# Fitting a minibinder to 3-hexulose-6-phosphate synthase

This site on 3-hexulose-6-phosphate synthase from Clostridia mixes a few hydrophobic side chains with acidic and basic ones across helices, loops and strands. The problem for a 64-residue helical binder is to cover the greasy parts while accommodating both kinds of charge.

Target sequence: MKLQLSCDLISIDRAVKLAEDILPFIDIIEMGTPFLLQNGINAVKTFKERFPTKLILADMKIMDSGYEEAKMAFEAGADIVTVLAVSSPNTIRNAIVCAKEFGKEVMADMIEVKNIIERAKFLQDLGIDYICVHTAVDNQKSENPLADLYTLKQSIENARLAVAGGIKLENIDAVICEKPDIVIVGGGLTKAPNPREIARAMKEKMENISRIGKDDEICGV

Starting binder: VPESRAARRDRLAAQAYDRVMIAALRALEDPGLAPETERDLLRIIRVAHKQRRMHRERYKRRMQ

Computed backbone of the complex, before any changes:
Amino acid sequence: MKLQLSCDLISIDRAVKLAEDILPFIDIIEMGTPFLLQNGINAVKTFKERFPTKLILADMKIMDSGYEEAKMAFEAGADIVTVLAVSSPNTIRNAIVCAKEFGKEVMADMIEVKNIIERAKFLQDLGIDYICVHTAVDNQKSENPLADLYTLKQSIENARLAVAGGIKLENIDAVICEKPDIVIVGGGLTKAPNPREIARAMKEKMENISRIGKDDEICGV
Amino acid sequence: VPESRAARRDRLAAQAYDRVMIAALRALEDPGLAPETERDLLRIIRVAHKQRRMHRERYKRRMQ
Repeated sequence: MKLQLSCDLISIDRAVKLAEDILPFIDIIEMGTPFLLQNGINAVKTFKERFPTKLILADMKIMDSGYEEAKMAFEAGADIVTVLAVSSPNTIRNAIVCAKEFGKEVMADMIEVKNIIERAKFLQDLGIDYICVHTAVDNQKSENPLADLYTLKQSIENARLAVAGGIKLENIDAVICEKPDIVIVGGGLTKAPNPREIARAMKEKMENISRIGKDDEICGV
Repeated sequence: VPESRAARRDRLAAQAYDRVMIAALRALEDPGLAPETERDLLRIIRVAHKQRRMHRERYKRRMQ
């Protein structure tokens, strides 16, 4: 189980300092969509050069020009790009083709998907690497990403699952118990007063579940 | 860490499945494909993706 830091509404300098502080506990550093809009694609290059041992994810939310937009991110040093799962089949296929040519990976963002099972099976059939369920920032009060995670774990086998949206140390146990492949944390780290302690505690909880395997008593809280 | 012969085989196998997936994904762009051909290409992608993932995971374990 991997921990992903999402950098959204944070400056480059503060994001670099945060990533340095919590580096032992994170596996993936995400350049979030607002972060890319503020700083440009060169933010990916900066983070890959600064943190060469970490996976860098560019949250491009690709919906058009799938090959060209994916190529832009991979040339900057991204290891993973995001596509919108609602995009046309051609856009998603072209992003995946580009990723395979670069030896990189694609994550599908399930935002605004109406039939998550149908779309997830379609994405799996195209060879998507990851499927991310989350609540959009504007809709976090009305959506439940854990129900979607549970549903997808029953329905698909060839893609890894990521979960995002309002995840904090206080609620991460329920997320971990669903055994996603990636847990994505934004504000729960970027706005934390003690991010190193929080990241350590999150990572320890994730490692305990993975080490113990099927111990439901730890997840019975 | 030096790459063993077994690790090299896994890397080369994963790259071969990547090439298979690229060819099949590009073929799916043709709007004139018969439905049977489209279904077969999607099956090829599914098998290749699963095998590619297995080889990549084994490669990572060998390189630890």

All structures here are computed, and each effect reflects a modelled interface rather than a measurement. Each mutant is built on and compared with the baseline, the best design so far.

## 1. H49K and R53T

Together, H49K and R53T probably weaken predicted binding greatly. Binder His49 normally hydrogen-bonds to the target backbone at Ile128 and Asn158, while binder Arg53 rests against target Arg160. The mutant cannot be placed reliably, and either mutation could be responsible.

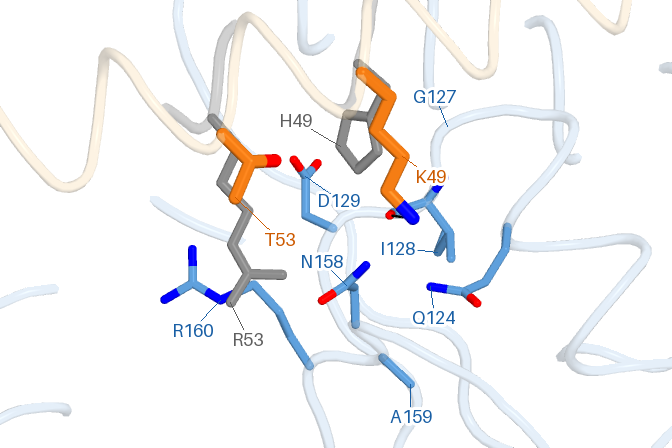
H49K and R53T near target Gly127, Asp129, Asn158 and Arg160, with old side chains gray, new ones orange and target residues blue. The close-ups each come from a single predicted structure, whose polar contacts are dashed; the description keeps to bonds found in a majority of the models.

## 2. L42S and E57L

It would seem that L42S with E57L leaves predicted affinity far lower. No dependable complex emerges. Serine may lose binder Leu42's packing on target Asp125, and leucine cannot reproduce binder Glu57's salt bridge to target Arg160.

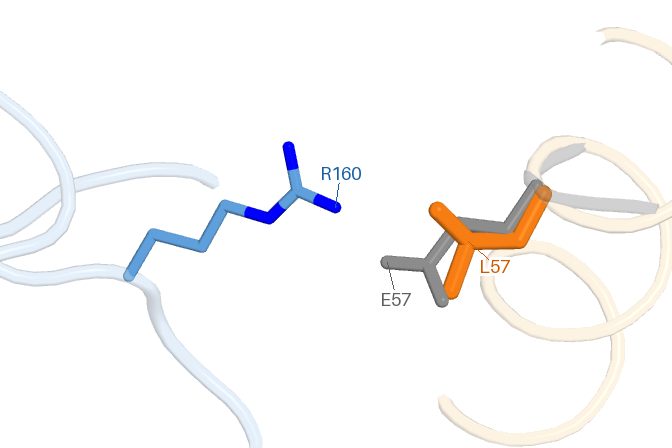
E57L by target Arg160, with the mutant laid onto the earlier pose.

## 3. D18E and R26F

For the D18E and R26F mutant, modelled binding is much weaker than the baseline's. Binder Asp18 and Arg26 ordinarily form salt bridges with target Lys100 and Glu101, respectively. One mutation lengthens an acid and the other removes a charge, but the pose is too uncertain to show which matters.

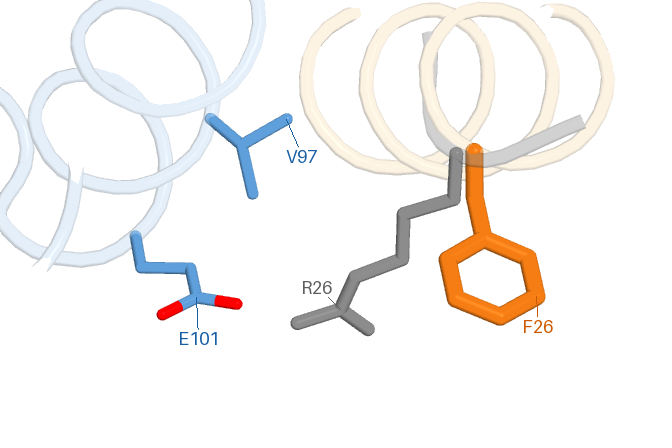
R26F beside target Val97 and Glu101.

## 4. E29I and R52V

With E29I and R52V, the binder is predicted to hold less tightly. Binder Ile29 packs on target Asn90 and Arg93, where glutamate only grazed the surface. However, binder Val52 finds no lasting partner, and His49 loses its hydrogen bond to target Asn158, which may outweigh the added packing.

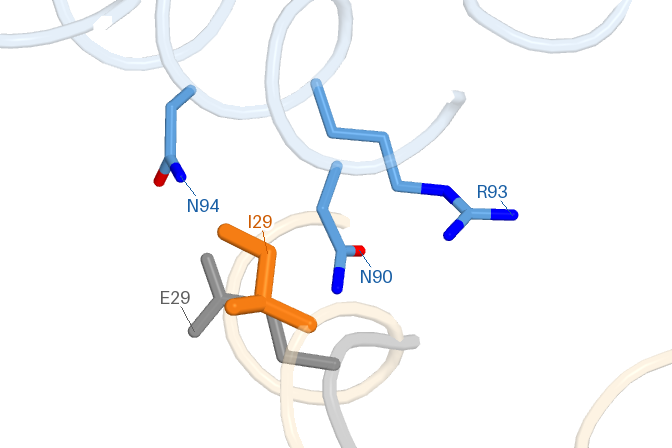
E29I near target Asn90, Arg93 and Asn94.

## 5. H49A and E57R

H49A with E57R appears to leave computed affinity far lower. No reliable pose results. Alanine lacks histidine's hydrogen-bonding groups, and binder Arg57 could repel target Arg160, though their effects cannot be separated.

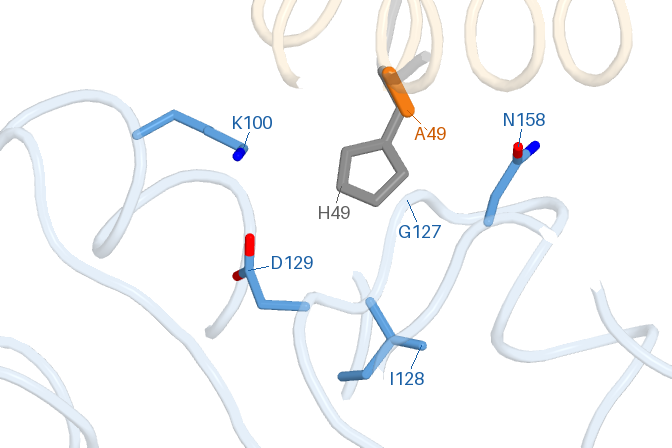
H49A near target Gly127, Ile128, Asp129 and Asn158.

## 6. H49E

The H49E mutant's predicted binding is weaker than the baseline's. Binder Glu49 still touches target Gly127, but it sits near target Asp129, where the like charges presumably repel. Binder Glu57 also loses its salt bridge to target Arg160.

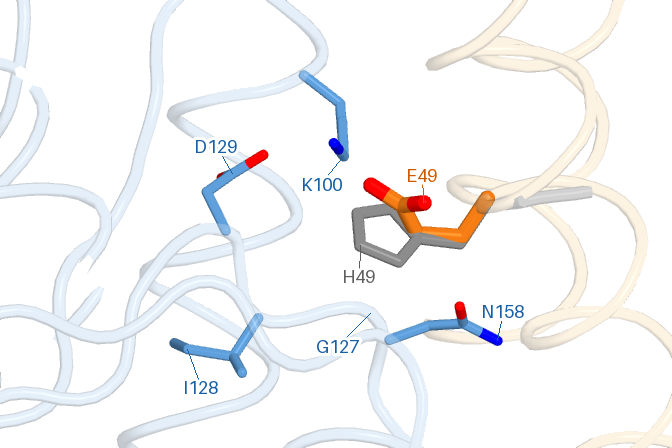
H49E beside target Gly127 and Asp129.

## 7. L25M

L25M probably makes the modelled complex much weaker. Leu25, on the binder's first helix, nestles among target Arg93, Ile96, Val97 and Leu126. Methionine is also hydrophobic, yet gives no trustworthy pose, suggesting that this patch needs leucine's branched shape.

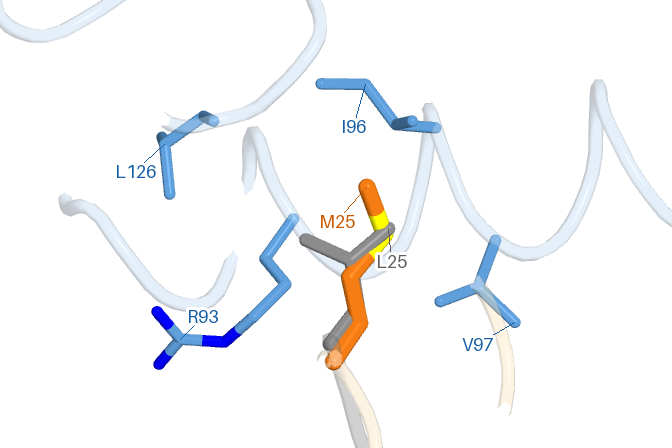
L25M among target Arg93, Ile96, Val97 and Leu126.

## 8. H49T

It would seem that H49T raises predicted affinity, so it joins the baseline. Binder Thr49 keeps only the packing on target Gly127, while binder Arg52 gains a hydrogen bond to target Gly103's backbone. Histidine's hydrogen bonds therefore look dispensable, and a small, neutral side chain may let the second helix settle better.

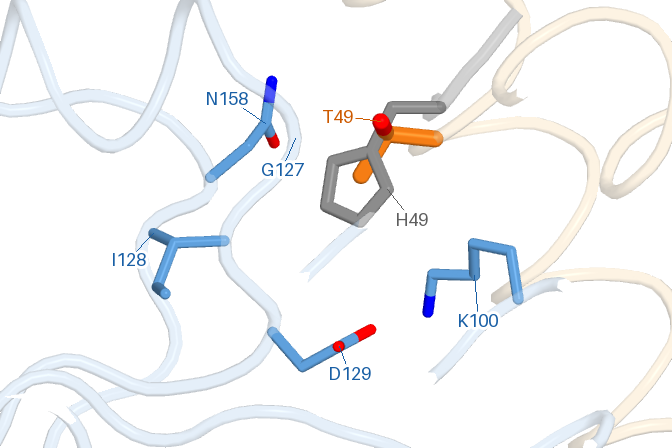
H49T near target Gly127, Ile128 and Asp129.

## 9. L42I

For L42I, computed binding is stronger than the baseline's, and the mutation stays. Binder Ile42 packs on target Asp125 just as leucine did, and binder Glu29 now rests on target Arg93. The shifted branch may subtly reseat the binder, though the local contacts reveal little.

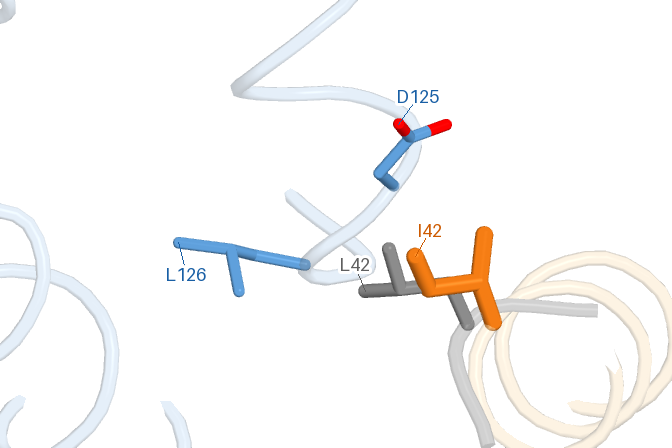
L42I beside target Asp125 and Leu126.

## 10. M21T

M21T is expected to loosen binding. Binder Met21 spans target Lys100 and Gly127, whereas the shorter threonine reaches only Lys100. Binder Asp18 gains a salt bridge to that lysine while Arg52 stops packing on it, so the new ion pair apparently cannot repay the lost packing.

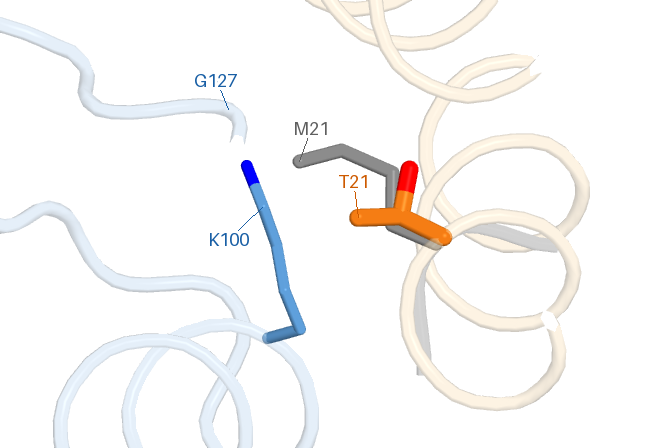
M21T with target Lys100 and Gly127.

## 11. R46M and R52L

R46M with R52L seems to lower predicted affinity sharply. In the baseline, binder Arg46 pairs with target Asp125, while binder Arg52 pairs with target Glu105 and hydrogen-bonds to the backbone of Gly103 and Lys104. Hydrophobic side chains cannot supply these bonds, which may explain why no convincing complex forms.

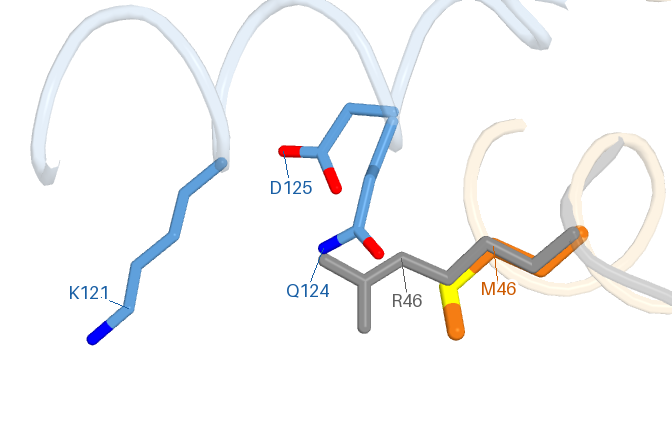
R46M near target Lys121, Gln124 and Asp125, with the mutant laid onto the earlier pose.

## 12. K50E and K60D

The K50E and K60D mutant shows stronger modelled binding and becomes the baseline. Binder Glu50 packs on target Asn158, which lysine only brushed. Binder Asp60 has no stable contact but removes a positive charge near target Lys2. Binder Arg46 also gains a hydrogen bond to target Lys121's backbone. Either mutation could drive the gain.

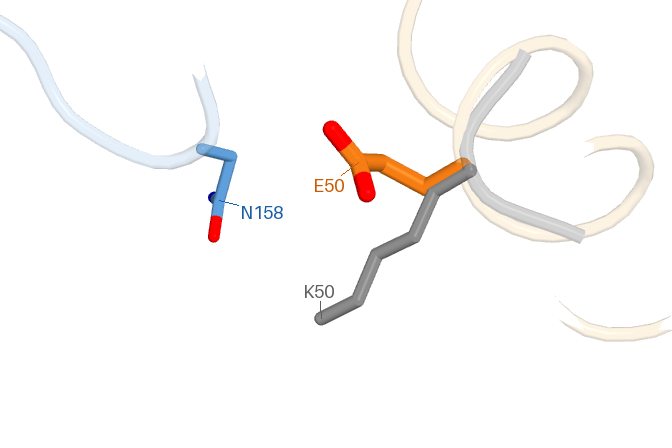
K50E beside target Asn158.

## 13. R52N

R52N probably weakens predicted binding. Binder Asn52 only skims target Lys100, losing arginine's bonds to target Gly103 and Glu105. Binder Arg56 takes over at Gly103, but Met21 slips off target Gly127 and Glu57 off Arg160. Arginine's reach and charge seem worth its proximity to Lys100.

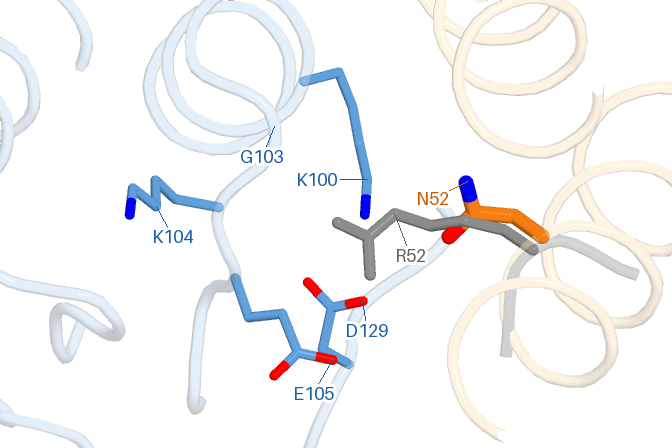
R52N near target Lys100, Gly103 and Glu105.

## 14. I42W and R46S

It would seem that I42W with R46S leaves computed affinity far lower. The pose becomes unreliable. Tryptophan may crowd target Asp125, while serine cannot replace binder Arg46's salt bridge there and is probably too short to reach target Lys121.

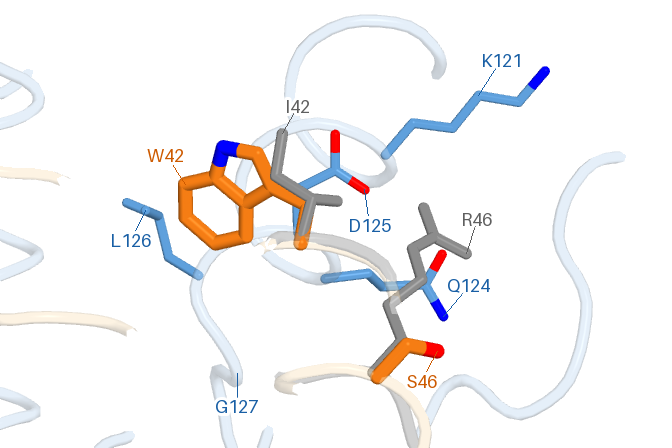
I42W and R46S near target Lys121, Gln124 and Asp125, with the mutant laid onto the earlier pose.

## 15. I42A and E50I

For I42A with E50I, predicted binding is on par with the baseline's, so neither is kept. Binder Ala42 still touches target Asp125, and binder Ile50 still touches target Asn158. Both positions seem to have some latitude, unless opposing effects cancel.

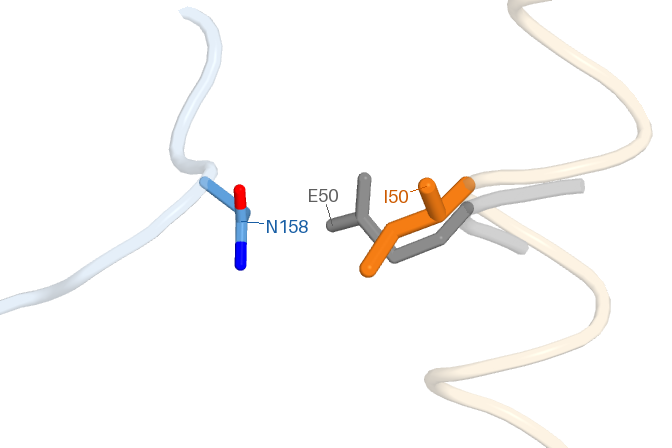
E50I beside target Asn158.

## 16. E29W

E29W is predicted to loosen binding considerably. Binder Trp29 keeps glutamate's packing on target Arg93 and adds Asn90, so the contacts alone do not explain the drop. Losing an acid beside that arginine may be costly, which would also fit the earlier mutant containing E29I.

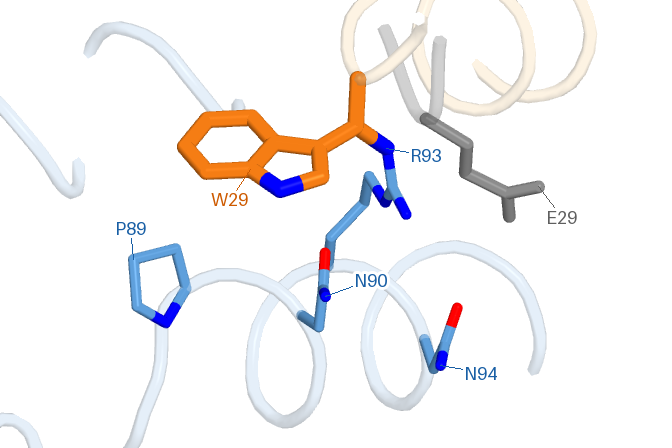
E29W near target Pro89, Asn90, Arg93 and Asn94.

## 17. D18N and E57M

D18N with E57M appears to leave modelled affinity much lower. Binder Asn18 keeps its packing on target Lys100 and adds a hydrogen bond to its backbone, but binder Met57 loses the salt bridge to target Arg160. That loss is a plausible cause, although both mutations remove an acid facing a basic residue.

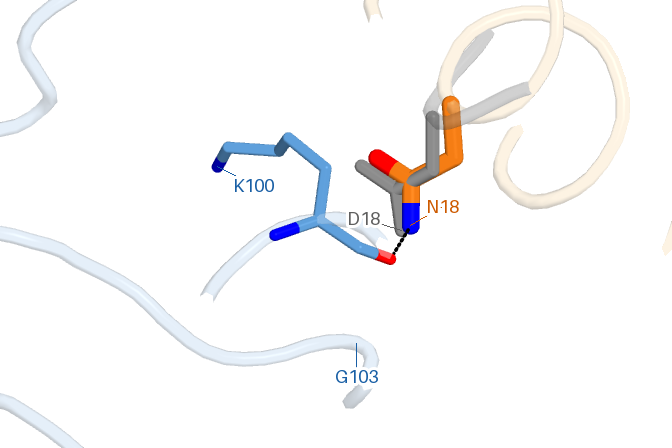
D18N near target Lys100 and Gly103.

## What this target wants

The best design carries H49T, L42I, K50E and K60D. Its interface is modelled with confidence, and its predicted binding is far stronger than the starting binder's.

Final binder: VPESRAARRDRLAAQAYDRVMIAALRALEDPGLAPETERDLIRIIRVATEQRRMHRERYDRRMQ

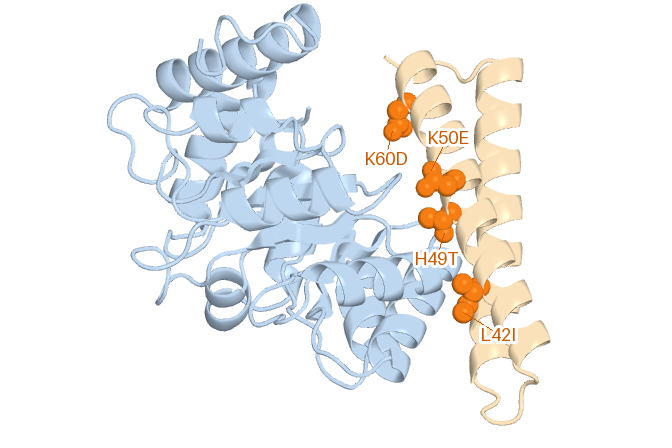
The final complex, with the target pale blue, the binder pale orange and side chains changed from the start as orange spheres.

The predictions favor a hydrophobic center: binder Leu25 in the patch formed by target Ile96, Val97 and Leu126, and a long Met21 reaching across target Lys100 and Gly127. Binder Ile22 and Ile45 also pack here but are untested. On the second helix, small, neutral Thr49 suits target Gly127, and isoleucine is preferred to leucine at binder position 42.

Around that center, the predictions favor complementary charges. Binder Arg52 pairs with target Glu105, Arg46 with target Asp125, and Glu57 with target Arg160, although the evidence for the last two comes from double mutants. Glu50 and Asp60 help as a pair, and binder Glu29 seems worth keeping beside target Arg93.

The models argue against an acid at binder position 49, a bulky aromatic at 29, shortening Met21 or Arg52, and even the mild swap of Leu25 to methionine. Trading salt bridges for hydrophobic side chains is also disfavored, and extra contacts alone do not ensure tighter predicted binding.